# Antibody variants against a plasminogen kringle domain

Our target was a kringle domain of plasminogen from Notamacropus eugenii.

Target sequence: ECYEGKGENYRGTTSTTISGKKCQAWSSMTPHQHKKTPDNFPNADLIRNYCRNPDGDKSPWCYTMDPTVRWEFCNLEKC

Starting Fv, numbered sequentially along each chain: VH: QVQLVQSGAEVKKPGASVKVSCKASGYTFTSHGFHWVRQAPGQGLEWMGRIHLEIDFIKYAPRLQDRVTMTRDTSTSTVYMELSSLRSEDTAVYYCARGLEYNMQYWGQGTTVTVSS VL: DVVMTQSPLSLPVTLGQPASISCKSSQSLQQIPDGNLLNWFQQRPGQSPRRLIYWANTRSSGVPDRFSGSGSGTDFTLKISRVEAEDVGVYYCMQSGGFTHTFGQGTRLEIK

Here is the predicted structure of the unmutated complex.
């Protein structure tokens, strides 16, 4: 799996960060309360805990299941 | 609707322990975090700690971390706070609160704990 | 620990007039990319606390629109546009931006 550009259209199923942490689901507020939800970003495909780029960051990212680390870029390479 | 019902008032002697319960109803118990907050007579609110139910994570206020223990029982939708080595300054109303992790939207009715010598 | 400092600690207000309460944090409460984890609570006499505002400026369900929150980083404000008799009580800010949380000292709002 890889992404093109900044991964704004990445729709794969990678759910791990560059440090190996599991991604938090976009619809969940645990462990991290946040505002990047499927309702707020309906065109970003914020499904399950898959890595996405809803806000134009450098590459796909996610909130982490580690309560001490809010978010990280995902374990994905550019195509 | 979400309800948090706490155990009844307690009177304790210095050096004892107290365990206060907070039973949740109305929504899925495991999807939220729970907090304990206390208020001594005439004083402000003091955060004691939080317990997450979906992940194995508990955080205590540093001032209380050596005396407080928070546990949970998912089968009864109940969280517990135990405070040991009680002192007179632990006399307070103890509240549980629940919300999406950090925002404490729902509060219990409070449990009065009196520590008298 | 993050220290939360409220001012004023006592706030006598004439009915129908605005009120403003300041809350300052010893550390930034910004949570990139989302906002500031600063909360406001109201405690009416004899009652449990009630959440008014979360994310610094988002009103809880059922809270009248005369309550508003603003600020970012370390400086935050709760405003009541027109104080009503039912607004009597103590108001607390609380930071939830770190691993531990702390309340301000409280501001007692009274009708003068």
């Amino acid at each position: 799996e890889c992404y093109e550009g900044k991964g704004e259209n990445y729709r794969g199923t990678t759910s791990t960060t560059i440090s190996g942490k599991k991604c938090q689901a976009w619809s969940s507020m645990t462990p991290h309360q946040h505002k990047k939800t499927p309702d707020n970003f309906p065109n970003a495909d914020l499904i399950r805990n898959y890595c996405r780029n809803p806000d134009g960051d450098k590459s796909p990212w996610c909130y982490t299941m580690d309560p001490t680390v809010r978010w990280e870029f995902c374990n994905l390479e550019k195509c | 609707q979400v309800q948090l019902v706490q155990s009844g008032a307690e009177v304790k002697k210095p050096g004892a322990s107290v365990k206060v319960s907070c039973k949740a109803s109305g929504y899925t118990f495991t999807s939220h975090g729970f907090h304990w907050v206390r208020q001594a007579p005439g004083q402000g609110l003091e955060w004691m700690g939080r317990i997450h139910l979906e992940i194995d994570f508990i955080k205590y206020a540093p001032r209380l971390q050596d005396r407080v223990t928070m546990t949970r029982d998912t089968s009864t939708s109940t969280v517990y706070m135990e405070l040991s080595s009680l002192r007179s300054e632990d006399t307070a109303v103890y509240y549980c609160a629940r919300g999406l992790e950090y925002n404490m939207q729902y509060w219990g009715q409070g449990t009065t704990v009196t520590v008298s010598s | 620990d993050v220290v939360m400092t409220q001012s004023p600690l006592s706030l006598p207000v004439t009915l129908g007039q605005p009120a403003s309460i300041s809350c300052k944090s010893s550390q930034s409460l910004q949570q990139i990319p989302d906002g500031n984890l600063l909360n406001w609570f109201q405690q009416r006499p004899g009652q449990s606390p009630r959440r008014l505002i979360y994310w610094a400026n988002t009103r809880s369900s059922g809270v009248p629109d005369r309550f508003s929150g603003s600020g970012s980083g370390t400086d935050f404000t709760l405003k009541i546009s027109r104080v009503e008799a039912e607004d009597v009580g103590v108001y607390y800010c609380m930071q939830s931006g770190g691993f531990t949380h702390t309340f301000g000292q409280g501001t007692r709002l009274e009708i003068k």

Every structure and outcome here was computed, so take them as plausible predictions that no experiment has checked.

## CDR-H3 and the loops around target Gln33

We began with VH I58L, Y102G and N103V. Ile58 had no lasting contact, Tyr102 lay against target Gln33 and made a backbone hydrogen bond to it, and Asn103 grazed the same glutamine. Predicted affinity was far lower than for the starting design, our incumbent. No reliable pose emerged, so the loss could not be traced to one substitution.

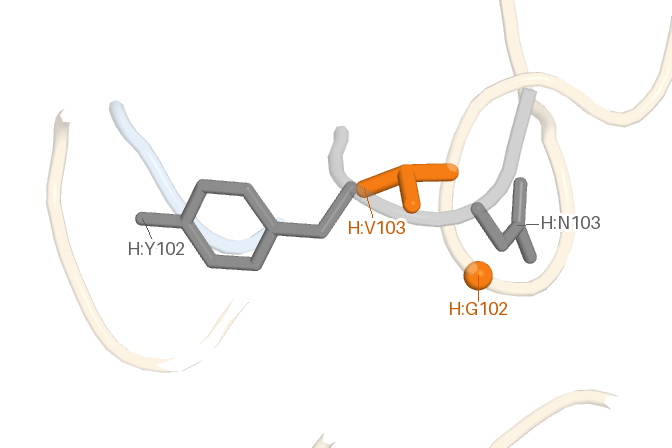
VH Y102G and N103V, with old side chains gray and new ones orange; target residues, blue in close-ups, were too distant to draw. Dashes in these pictures mark polar contacts in a single prediction; the discussion ignores those that don't recur across predictions.

The next mutant carried VL D34Y, L37E and W55Q. Asp34 had a salt bridge to target Arg70 and hydrogen bonds to target Lys35 and Tyr63. Leu37 brushed target Gln33, while Trp55 covered target Gln33, His34 and Lys35. Computed binding fell steeply, leaving no dependable pose. Losing a charge pair and a broad aromatic surface together was a plausible cause.

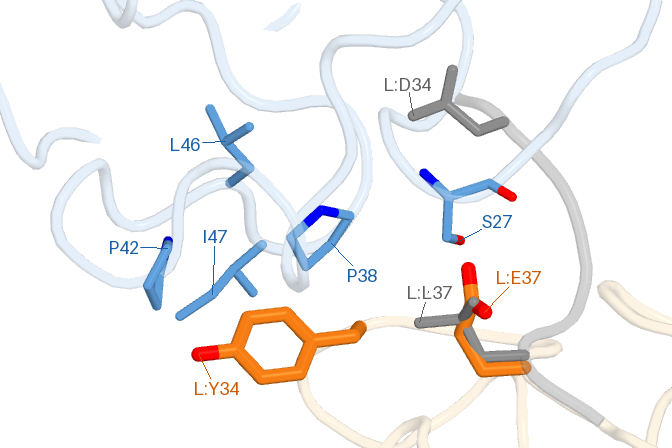
VL D34Y and L37E, with target Pro38, Pro42, Leu46 and Ile47.

Then came VH E101Q and N103I with VL Q31V. VH Glu101 skimmed target Met29 and Gln33, VH Asn103 skimmed that glutamine too, and VL Gln31 rested on target Arg70. The modelled interaction got much weaker, and the complex was too uncertain to say why.

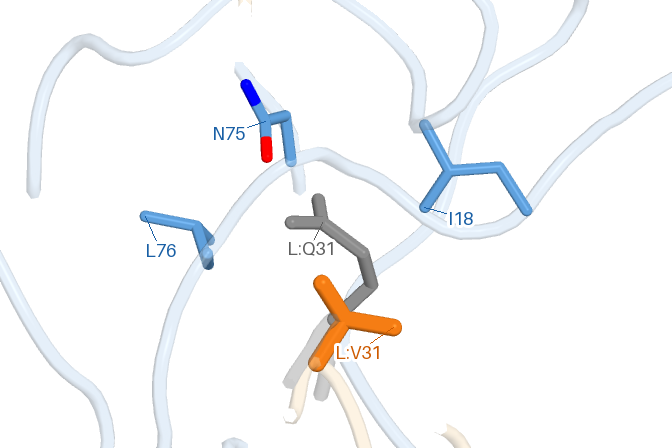
VL Q31V, with target Ile18, Asn75 and Leu76.

VH I55Y, E101L and N103Q changed the same lightly engaged CDR-H3 pair, along with Ile55, which leaned on target Pro31. This mutant was expected to be a far weaker binder and had no settled pose. Perhaps the CDR-H3 pair mattered more than its faint contacts implied, though the bulky tyrosine was also a suspect.

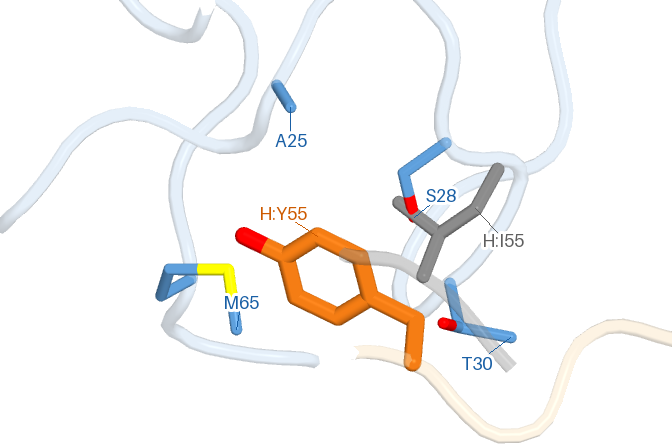
VH I55Y, with target Ala25, Ser28, Thr30 and Met65.

Another mutant combined VH Y102V and N103Q, both beside target Gln33, with VL P33Q, where the proline had met target Lys36 and Trp61. Predicted affinity was much lower, with no trustworthy pose. Replacing VH Asn103 had become a recurring feature of these losses, although never in isolation.

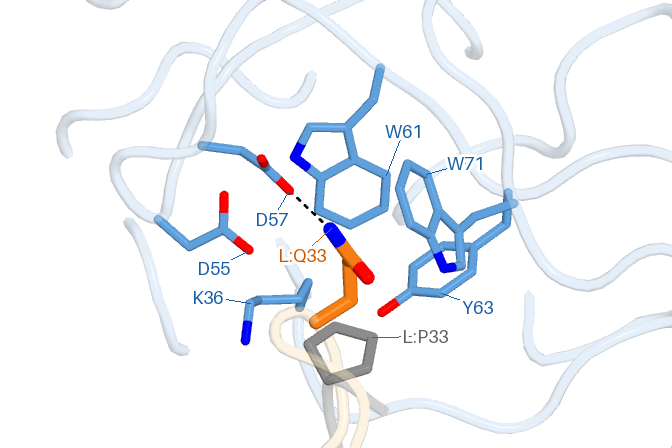
VL P33Q, with target Lys36, Asp55, Asp57 and Trp61.

What about VH E54L with VL D34F and W55D? VH Glu54 had no regular partner, whereas VL Asp34 and Trp55 together held target Gln33 through Lys35, Tyr63 and Arg70. Computed binding dropped sharply, and the antibody could not be placed with confidence. Removing that VL pair again seemed the likeliest cause.

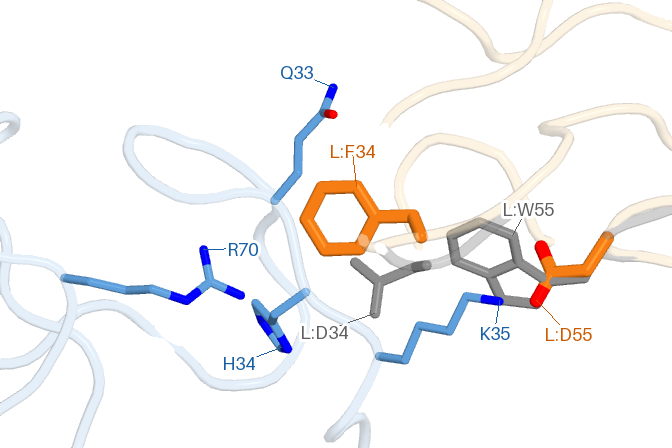
VL D34F and W55D, with target Gln33, His34, Lys35 and Arg70.

## CDR-L1, CDR-L3 and their neighbours

Still on the starting design, VL P33K and F99W replaced the proline against target Lys36 and Trp61 and the phenylalanine against target Thr68. The modelled interaction got stronger, and this mutant became the incumbent.

VL Lys33 formed salt bridges with target Asp55 and Asp57, lay along target Trp61 and Trp71, and made a backbone hydrogen bond to target Lys36. That site plausibly suited lysine, offering acids for its charge and aromatic walls for its hydrocarbon stem. But VL Trp99 also met target Pro31, and VL Asp34 gained a salt bridge to target Lys36, so the credit could not be assigned.

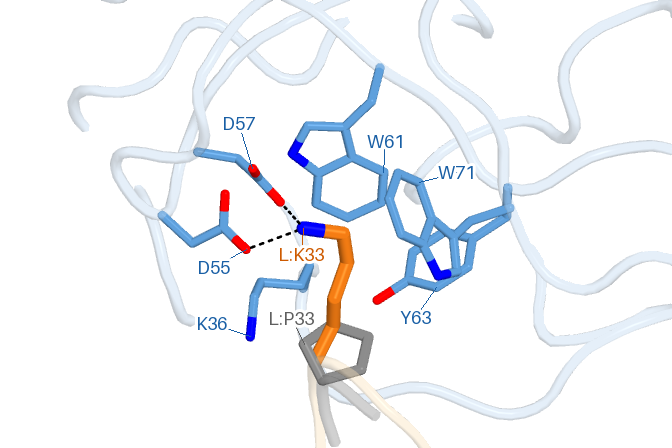
VL P33K, with target Lys36, Asp55, Asp57, Trp61 and Trp71.

Onto that background went VH Y102G with VL Q31V and H101N. VH Tyr102 by now only grazed target Gln33, VL Gln31 hydrogen-bonded to target Arg70, and VL His101 had no consistent contact. Predicted affinity was higher, and all three were carried forward.

VL Val31 still rested on target Arg70, although hydrogen bonds to it from VL positions 31 and 32 disappeared. The other substitutions added no contacts, so the interface did not explain the gain. Notice that Y102G and Q31V had both appeared in losing mutants: a poor combination did not condemn each member.

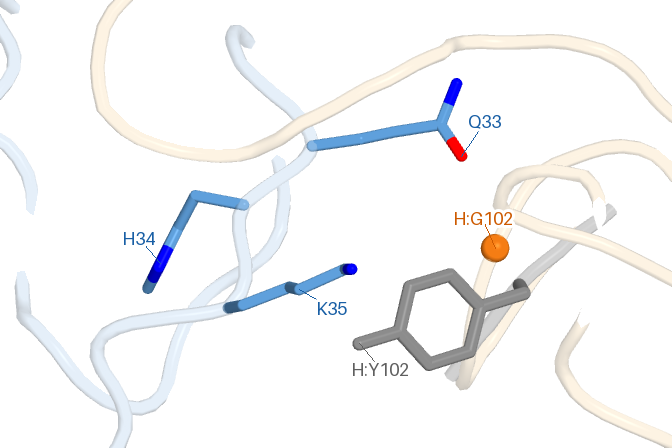
VH Y102G, with target Gln33, His34 and Lys35.

Next were VL I32D, G98S and W99E. Ile32 had touched target Trp71, Gly98 had no steady partner, and Trp99 in this incumbent lay over target Pro67 and Thr68. Computed binding went up, giving a new incumbent. VL Asp32 hydrogen-bonded to target Trp71 and made a backbone hydrogen bond to target Arg70. Those polar contacts may have helped, since VL Ser98 stayed unengaged and VL Glu99 merely brushed the tryptophan's former partners.

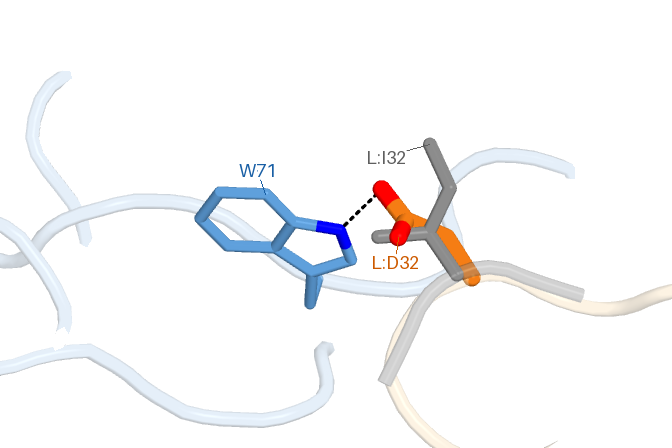
VL I32D, with target Trp71.

VH E101A then came with VL L37Q and E99H. VL Leu37 sat against target Gln33, VH Glu101 skimmed target Met29 and Gln33, and VL Glu99 skimmed target Pro67 and Thr68. The result was expected to be a much weaker binder. VL His99 reached target Thr68, but VL Gln37 lost touch with the target and VL Asp32 lost its backbone bond to target Arg70. Those losses may have outweighed the new packing.

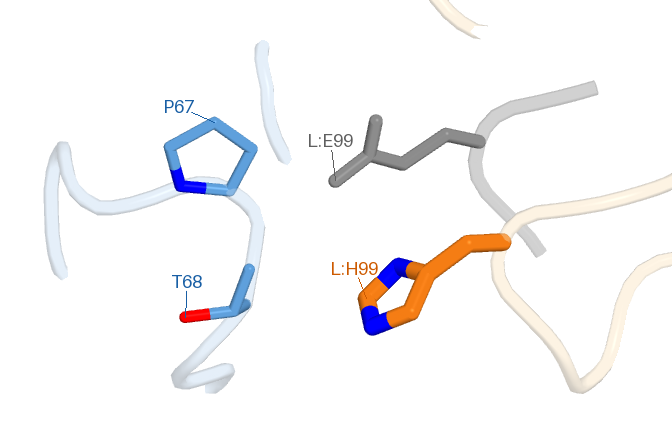
VL E99H, with target Pro67 and Thr68.

Now consider VH G99E with VL K33P and G35L. Neither glycine had a stable contact, while VL Lys33 occupied the target's acidic, tryptophan-lined site. Predicted affinity was slightly higher, enough to replace the incumbent.

The pose shifted. VL Pro33 made no lasting contact, VL Leu35 settled against target His34 and Lys35, and VH Glu99 grazed target Thr30. VL Asp32 and Asp34 gained salt bridges to target Arg70 and Lys35 respectively, and VL Trp55 hydrogen-bonded to target Gln33. Together these apparently offset the loss of the lysine's contacts and of Asp32's earlier hydrogen bonds.

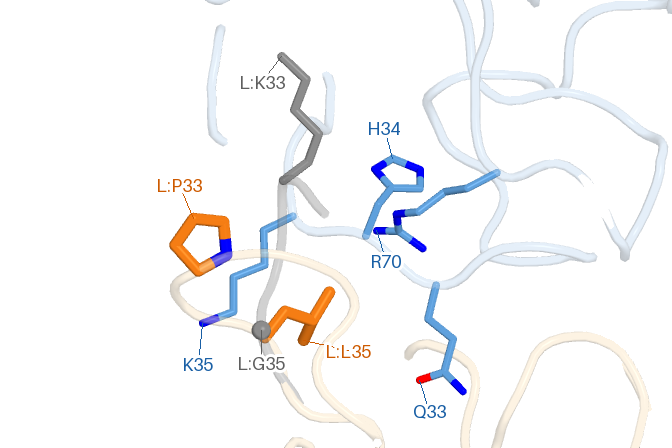
VL K33P and G35L, with target Gln33, His34, Lys35 and Arg70.

From there, VH I55L was paired with VL P33K. The isoleucine lightly touched target Ser28, Thr30 and Met65, and the proline had no partner. The modelled interaction got weaker. This time VL Lys33 found no steady contact, suggesting that its usefulness depended on the pose. The salt bridge from VL Asp34 to target Lys35 also vanished, as did a backbone bond from VL Ser96 to target Gln33.

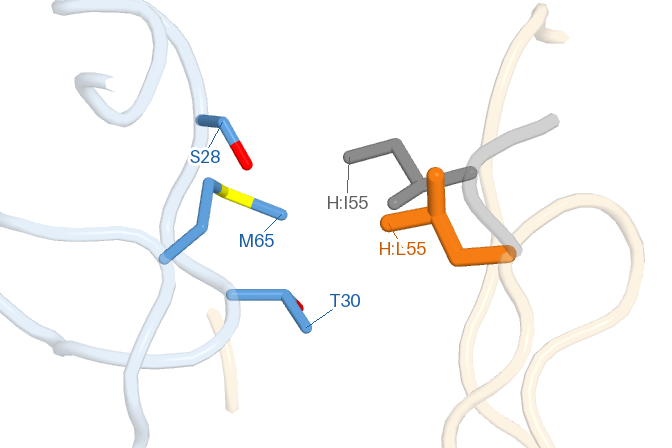
VH I55L, with target Ser28, Thr30 and Met65.

## The surface around target Gln33 and Pro67

The following mutant carried VL L35I, S96T and S98G. Leu35 lay against target His34 and Lys35, Ser96 hydrogen-bonded to target Gln33, and Ser98 touched target Pro31 and Pro67, bonding to the latter's backbone. Computed binding went far down. VL Ile35 kept its packing, but Thr96 lost the backbone bond to the glutamine and Gly98 lost contact altogether. The small polar serines probably fitted this surface better.

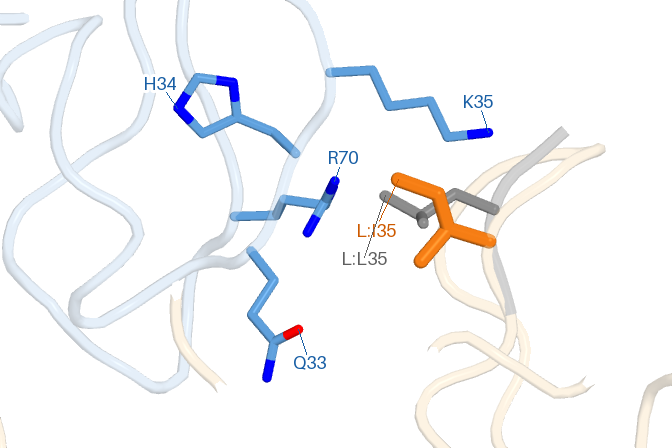
VL L35I, with target Gln33, His34, Lys35 and Arg70.

VH I55M and E101H altered residues with only glancing contacts, including target Thr30 and Met29. Alongside them, VL W55S removed the ring that bonded to target Gln33 and rested on target Lys35. Predicted affinity was far lower, with no credible pose. Serine was unlikely to replace so much surface, though the VH substitutions could also have contributed.

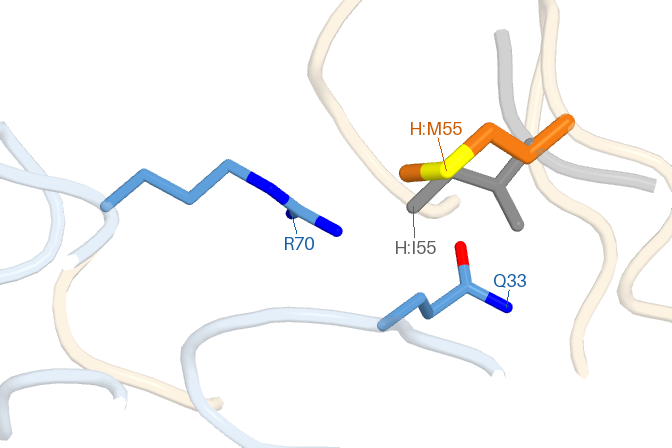
VH I55M, with target Gln33 and Arg70.

VH G102D and N103L changed a glycine that skirted target Met29 and Gln33 and an asparagine that now hydrogen-bonded to that glutamine. The modelled interaction got much weaker. VH Asp102 only grazed the glutamine, and VH Leu103, whose side chain cannot hydrogen-bond, lost contact. The missing bond was a likely cost, possibly compounded by the added charge.

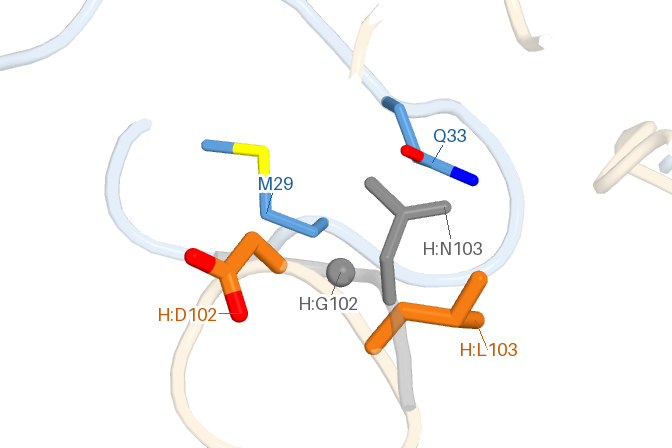
VH G102D and N103L, with target Met29 and Gln33.

## The whole interface

The best design was the incumbent formed by VH G99E with VL K33P and G35L, and it was expected to be a far stronger binder than the start. Overall it carried VH G99E and Y102G, and VL Q31V, I32D, G35L, G98S, F99E and H101N.

Its sequence: VH: QVQLVQSGAEVKKPGASVKVSCKASGYTFTSHGFHWVRQAPGQGLEWMGRIHLEIDFIKYAPRLQDRVTMTRDTSTSTVYMELSSLRSEDTAVYYCARELEGNMQYWGQGTTVTVSS VL: DVVMTQSPLSLPVTLGQPASISCKSSQSLQVDPDLNLLNWFQQRPGQSPRRLIYWANTRSSGVPDRFSGSGSGTDFTLKISRVEAEDVGVYYCMQSGSETNTFGQGTRLEIK

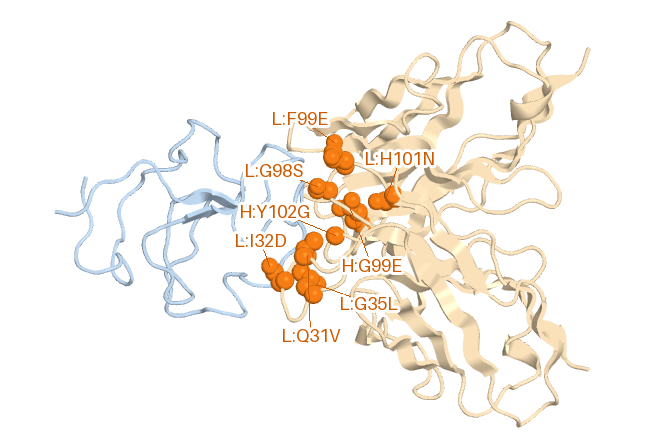
The final complex, with the target pale blue, the binder pale orange and side chains that differ from the start as orange spheres.

So what did this target want? The predictions favored surrounding target Gln33 with hydrogen-bonding partners, namely VH Asn103, VL Ser96 and VL Trp55, backed by nonpolar VL Leu37. They favored acids at VL 32 and 34 facing target Arg70 and Lys35, with aliphatic VL Val31 and Leu35 packed against those same basic residues. The target patch of Thr30, Pro31 and Pro67 was covered by the rings of VH His52 and Phe57, together with small, polar VL Ser98 and neighbouring Glu99.

The predictions disfavored every mutant that replaced VH Ile55, Glu101 or Asn103, or VL Asp34, Leu37 or Trp55, although none was changed alone. They supported lysine at VL 33 only in a pose that let it reach target Asp55 and Asp57.